Designing a minibinder against a DUF2059 domain-containing protein from Rhodobacterales

Target sequence: MLRSVLYLGLLTAAPAFAQSAAQEARFADAMRAMEAQTFTFYTTVDPRFEQLLTPVADNPAYRESQRCVLARIEDEGGSEMLEEYIAAMEVQGDTEITSLIDLAANLPDVMISDLIFAASTECGPMSFTTDQMATSEFTELMADPAIMQGLMGE

Starting binder: RARAERLLEEFIRIARRELKKSGDDNEEFERFIENFERFLRALLRYIERRVDEDDDEETEKKKERIFKGFMYFFDFIMEPVMARRAARRRR

This is the structural model for those sequences.
């Protein structure tokens, strides 16, 4: 009989994922760094964002959706693609954001493949992010032309 | 150009569908959708200014690639613009 990781006091029907705990830890650290870069960038463009952005990198549901995405990448794209994806996020987390259009233009192909977007839909990160938008005030700022210009680095 | 506009329409369609599931907040929902659509149309204008104005297949692929980069960032990092409203329990 197999034996899984047993944590004292918490035994759940957690999904069995193909990726290792070390890979999950690397990705979680990279996502935390990316979140920090993003929050710093938005707040630099307009300080009103500081109170409109809520950290989710350590949220258990968000962590679970991350694990789901990584599992889908391994299952559909293989171990090499999974490593490439994790490494790409580590690079993004170490890269200062100064322009959203520069960031978008320079994301590596592994991050924008159809597999990645399908994984997002299946794993449900979207059902989770409304807590980050406590009000519609965020979208009102995003629609402001001056804010948009600042976000695009212009 | 036609590809980027189809992606925009697809994003708007998905966003409307996901946000209608939230239910009770019609005024907030409509304001969110209006702001979201305005944001996406502005985004397309920025992409067009960034890329060569030639109307060929290579130019359209560049626009689509940049748009997918924004999709990744918003879906995986920001998602407050495209987020499905979680069912908020009233207390």
């Amino acid at each position: 009989m197999l034996r899984s990781v047993l944590y004292l006091g918490l035994l759940t029907a957690a999904p069995a994922f193909a990726q290792s705990a070390a890979q999950e830890a690397r990705f979680a650290d990279a996502m935390r760094a990316m979140e920090a870069q993003t929050f710093t960038f938005y707040t630099t463009v307009d300080p009103r964002f500081e109170q409109l952005l809520t950290p989710v990198a350590d949220n258990p549901a968000y962590r679970e959706s991350q694990r789901c995405v990584l599992a889908r990448i391994e299952d559909e794209g293989g171990s090499e693609m999974l490593e490439e994806y994790i490494a790409a996020m580590e690079v993004q987390g170490d890269t200062e954001i100064t322009s959203l259009i520069d960031l978008a233009a320079n994301l590596p192909d592994v991050m924008i493949s159809d597999l990645i977007f399908a994984a997002s839909t299946e794993c449900g990160p979207m059902s989770f992010t409304t807590d980050q938008m406590a009000t519609s005030e965020f979208t009102e700022l995003m629609a402001d032309p001056a804010i948009m210009q600042g976000l695009m680095g212009e | 150009r036609a590809r980027a506009e189809r992606l925009l329409e697809e994003f708007i369609r998905i966003a409307r569908r996901e946000l209608k599931k939230s239910g009770d907040d019609n005024e907030e929902f409509e304001r969110f959708i209006e702001n979201f659509e305005r944001f996406l149309r502005a985004l397309l204008r920025y992409i067009e200014r960034r890329v060569d104005e030639d109307d060929d297949e290579e130019t359209e692929k560049k626009k689509e690639r940049i748009f997918k980069g924004f999709m990744y960032f918003f879906d995986f990092i920001m998602e407050p613009v495209m987020a499905r409203r979680a069912a908020r329990r009233r207390r």

The site is largely helical and rich in nonpolar side chains. The binder's second helix lies along target M133, T139, M142, M148 and M152. Its third helix covers the target region from L100 to F117, where D102 and D109 offer negative charges, and the following loop reaches target M31, M34 and T38.

All structures and effects on binding here come from computational prediction and scoring of the interface, not from measurement. Each step mutates the template, meaning the best design so far, and mutated positions always belong to the binder.

The first step changes the loop: F to G at position 76 and I to N at 77. Binder F76 rests against target V69, I116 and S120, and I77 against target M31, M34 and T38. The pair is computed to be favorable and becomes the template. The binder shifts, its N77 hydrogen-bonds to target S120, and its backbone gains hydrogen bonds to target M126 and T129. A flexible glycine beside a polar residue may let the main chain settle closer.

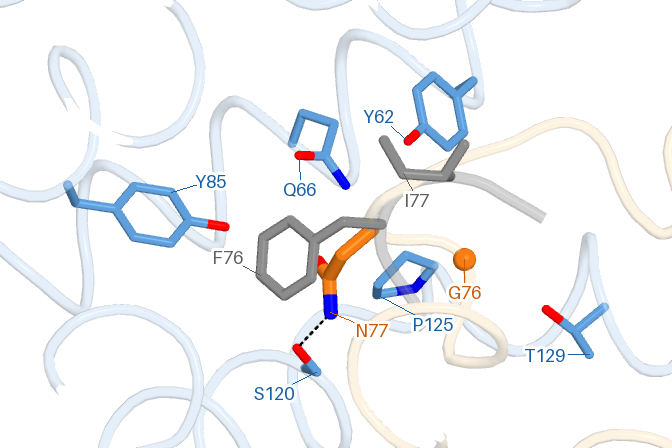
F to G at 76 and I to N at 77, with the old binder laid onto the new pose, old side chains gray, new ones orange, and target residues including Y62, S120 and T129 blue. Each close-up shows one of several predicted models, with close polar atoms joined by dashes; the discussion ignores those that don't recur across predictions.

Next come A to F at position 15, L to V at 19, R to Q at 38 and E to P at 79. Binder L19 touches target T130, while the others only graze the target. The score is essentially unchanged, and the template stays. Binder F15 meets target M126 and T130, and P79 meets target M31, M34, E35 and Y62, but V19 loses contact. Gains and losses may cancel.

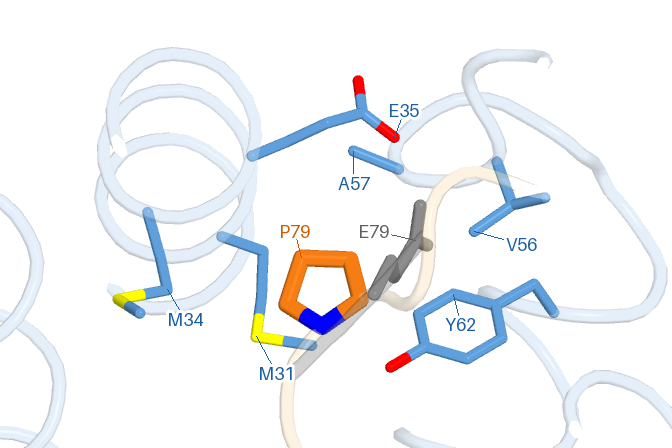
E to P at 79, with target M31, M34, E35 and Y62.

The third step makes F to Y at position 11, which touches target M126, and R to K at 50, which touches target I101 and forms a salt bridge with D102. The variant is inferior by the score. Binder Y11 keeps its contact, whereas K50 pairs with target E154 instead. Losing the D102 bridge is a plausible cost, though neither mutation is tested alone.

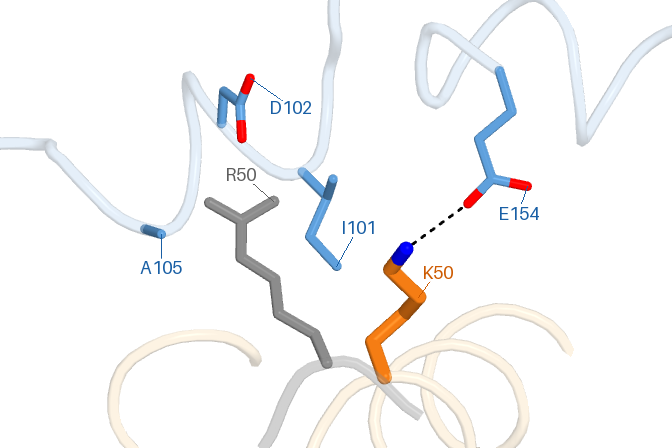
R to K at 50, with target I101, D102 and E154.

The fourth step combines D to F at position 24, F to L at 39, F to Y at 70 and E to K at 79. Binder F39 lies on target M142 and M148, and F70 among target L100, I101, A104 and M152; the other two contribute little contact. This is computed to be strongly unfavorable. The binder cannot be placed reliably, so no new contacts can be read. Disturbing two phenylalanines in nonpolar surroundings is a likely cause.

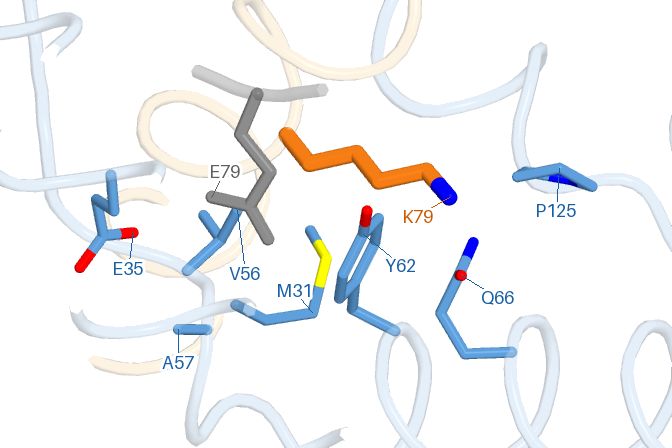
E to K at 79, with the variant laid onto the earlier pose near target M31, E35 and Y62.

E to K at position 79 returns, now with A to S at 83. The old residues brush target T38 and F128, respectively. The computed effect is neutral, and the template is kept. Binder K79 touches target T38 and hydrogen-bonds to Y42, while S83 has no lasting partner. The charge reversal seems tolerated, which points to the other mutations in the previous step.

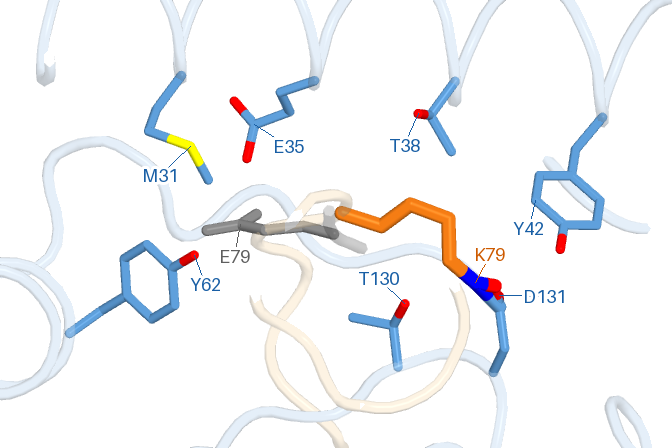
E to K at 79, with target E35, T38 and Y42.

The sixth step makes E to L at position 79 and V to M at 81, where valine skims target Y42 and L53. By the score the variant ties with the template, which stays. Binder L79 reaches target E35, and M81 sits more fully on target Y42 and L53. Binder R84 releases target Q51 and L52, perhaps offsetting these gains.

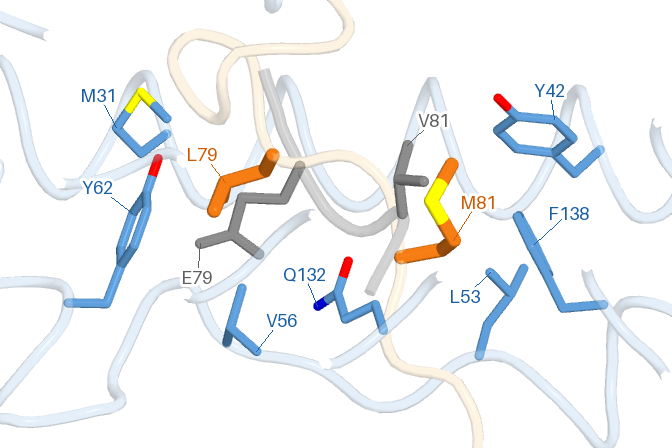
V to M at 81 and E to L at 79, with target M31, Y42 and L53.

Now take G to Y at position 69, F to M at 73, D to N at 75 and A to G at 83. Binder G69 lies close to target A104, L107 and I112, F73 touches target L100 and L103, and D75 shares a backbone hydrogen bond with target M126. The result is far inferior by the score. The binder adopts a different pose, without that bond and with M73 on target M126. A tyrosine may not fit where glycine sat.

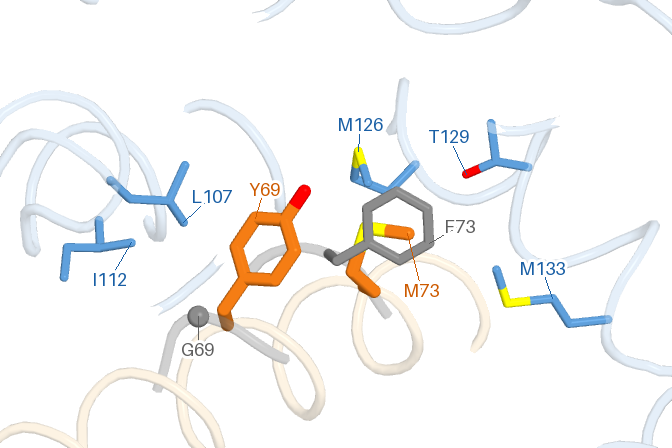
F to M at 73 and G to Y at 69, with the old binder laid onto the new pose near target L107, I112 and M126.

The eighth step brings F to Y at position 11, E to R at 18, F to I at 73 and E to L at 79. Binder F11 touches target M126 and F73 touches target L100 and L103, while both glutamates make only glancing contact. The set is computed to be favorable, and all four enter the template. Binder R18 hydrogen-bonds to target T121 and lies along M126, which binder Y11 still touches. Binder I73 meets target L103 and A104, and L79 meets target T38 and Y42. Since Y11 and L79 appeared earlier without benefit, R18 and I73 are the likelier contributors, though neither is isolated.

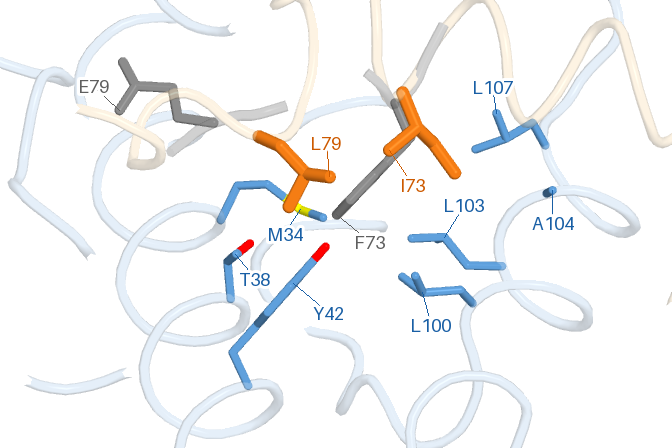
E to L at 79 and F to I at 73, with target T38, Y42, L103 and A104.

The ninth step makes G to N at position 69, close to target A104, and F to I at 70, whose ring spans target L100, I101, A104 and M152. It is computed to be very unfavorable. Binder N69 adds a hydrogen bond to the backbone of target A104, but I70 retains only A104. The shorter, branched side chain probably leaves the nonpolar pocket underfilled, and crowding at 69 may also matter.

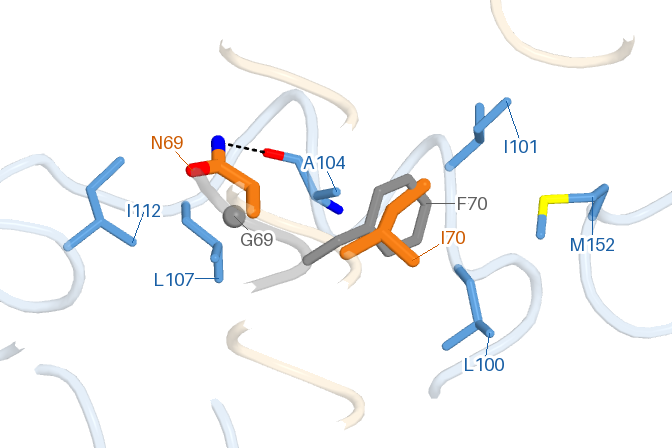
F to I at 70 and G to N at 69, with target L100, I101, A104 and M152.

Next are Y to F at position 46 and I to T at 66. Binder Y46 lies on target M148, Q149, M152 and E154 and hydrogen-bonds to the Q149 backbone; binder I66 touches target A105. By the score, this pair is inferior. Both new residues keep their neighbors, but phenylalanine lacks the hydroxyl for the hydrogen bond. That loss may be responsible, as may the greater polarity at 66.

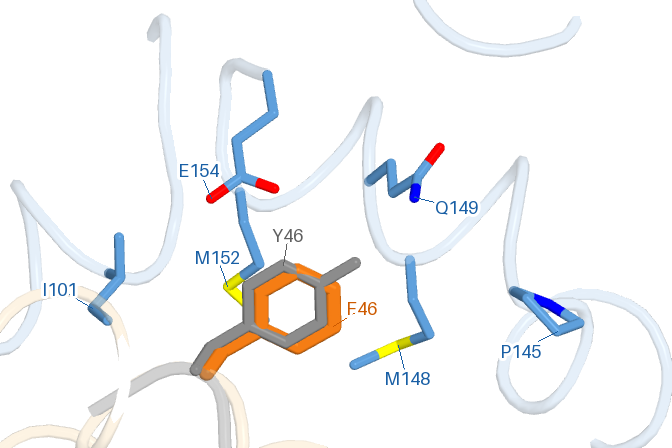
Y to F at 46, with target M148, Q149, M152 and E154.

The eleventh step joins Y to D at position 11, E to L at 28, N to R at 35 and F to M at 36. Binder Y11 and F36 share target M126, F36 also touches target M133, N35 touches target T139, and E28 is free. The combination is computed to be strongly unfavorable. Binder R35 bonds to the backbone of target A134 and T135, but positions 11, 15 and 36 all lose target M126. New polar contacts apparently cannot replace the nonpolar cover on this methionine.

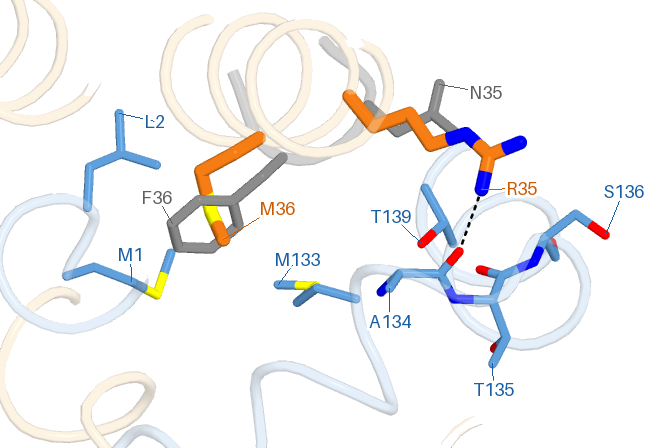
N to R at 35 and F to M at 36, with target M133, A134, T135 and T139.

Then come F to I at position 36, R to E at 49, N to I at 77 and R to T at 88. Binder F36 touches target M126 and M133, N77 bonds to target S120, and neither arginine has a stable partner. This variant is much inferior by the score. Binder I36 merely grazes target T130, I77 is disengaged, and R50 loses its bridge to target D102. Removing either the ring or the amide could explain the decline.

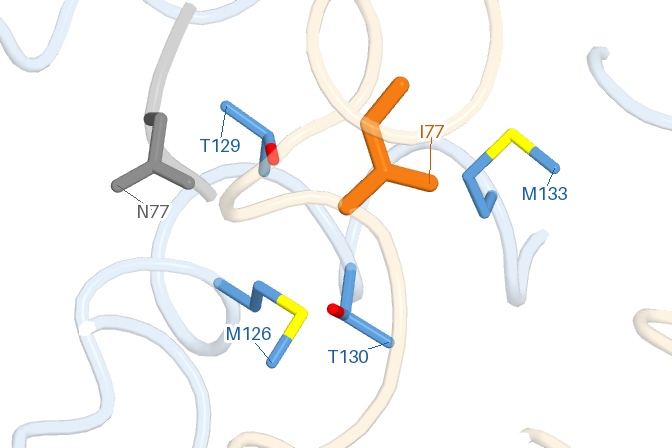
N to I at 77, with the old binder laid onto the new pose near target M126, T129 and M133.

The thirteenth step makes Y to R at position 11, L to Q at 19, F to I at 39 and R to Y at 88. Binder Y11 and L19 both touch target M126, with L19 extending to S127 and T130, and binder F39 covers target M142 and M148. The change is computed to be unfavorable. Binder R11 and Q19 largely disengage, R18 loses target T121, and I39 gives up target M148 while gaining T139 and A143. Polar replacements probably loosen the first helix's hold.

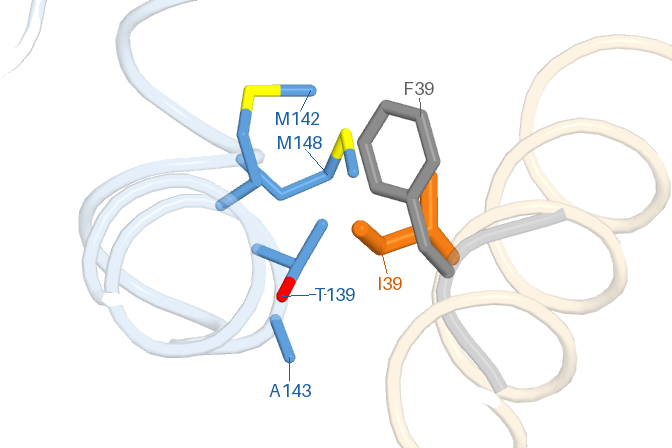
F to I at 39, with target T139, M142, A143 and M148.

Y to F at position 46 is now paired with Y to R at 72. Binder Y72 hydrogen-bonds to target Y85 amid L107, M111 and I116. The score marks this variant as far inferior. Binder R72 keeps similar neighbors and still bonds to target Y85, while F46 again loses its hydrogen bond. Burying a charge among nonpolar residues is probably costly even when contacts persist.

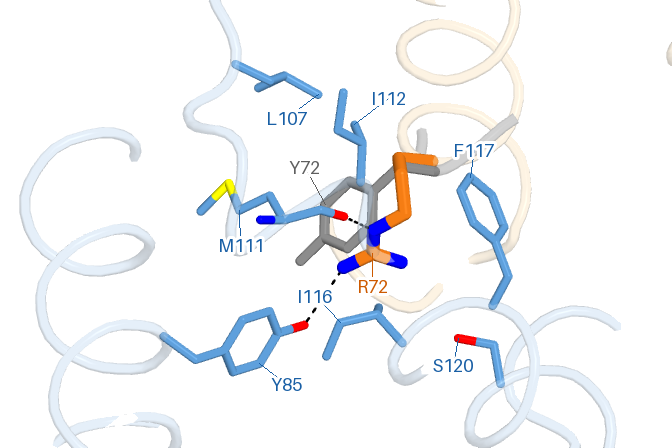
Y to R at 72, with target Y85, L107, M111 and I116.

The fifteenth step makes L to F at position 79, which touches target T38 and Y42, and R to E at 91, which is off the interface. The computed result is about level, so the template stays. Binder F79 keeps target T38 and trades Y42 for I97, L100 and L103, suggesting room for different shapes here.

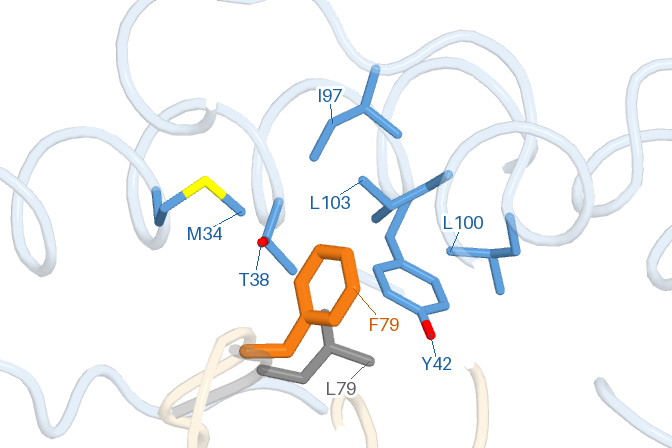
L to F at 79, with target T38, Y42, I97, L100 and L103.

The sixteenth step makes K to R at position 68, which touches target I112, and V to M at 81, which now touches target E35 and L53. The pair is computed to be strongly unfavorable. Binder R68 gains a salt bridge to target D114 and M81 moves to target Y42 and T129, while binder L19, F32 and Y46 lose contacts. The local contacts do not explain so large a decline, especially as M81 was tolerated on an earlier template.

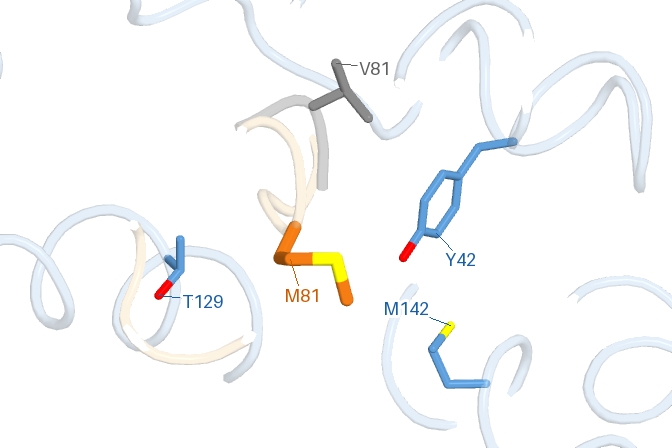
V to M at 81, with the old binder laid onto the new pose near target Y42, T129 and M142.

The best design carries the mutations of the first and eighth steps and is far superior to the start by the score: RARAERLLEEYIRIARRRLKKSGDDNEEFERFIENFERFLRALLRYIERRVDEDDDEETEKKKERIFKGFMYIFDGNMLPVMARRAARRRR

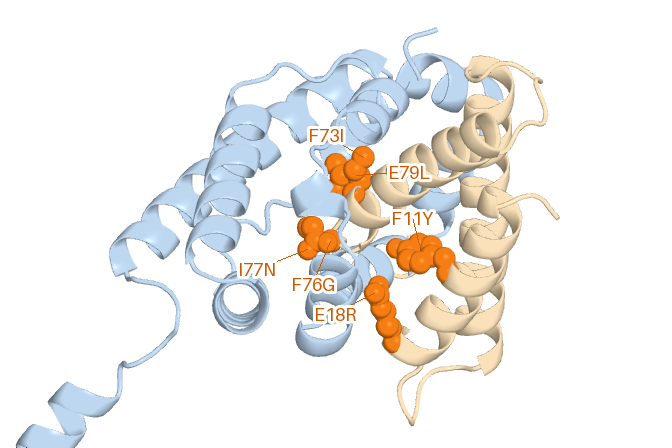
The whole final complex, with the target pale blue, the binder pale orange and side chains that differ from the start as orange spheres.

The predictions favor a binder that covers this target's nonpolar patches and places a few polar groups precisely. Binder F70 fills the pocket at target L100, I101, A104 and M152, with I73 nearby, and F39 covers target M142 and M148. Aromatic residues at binder 11 and 36, together with L19 and R18, surround target M126. Tyrosines at 46 and 72 combine packing with hydrogen bonds, and arginines at 50 and 65 pair with target D102 and D109. In the binder's loop, G76 with N77 is favored, M78 sits among target methionines and leucines, and position 79 accepts varied side chains.

Because mutations came in groups, individual preferences remain inferences. The predictions argue against bulk at 69, smaller residues in place of the rings at 36, 39 and 70, charge at 11 or 72, and assuming that lysine and arginine are interchangeable at 50 or 68.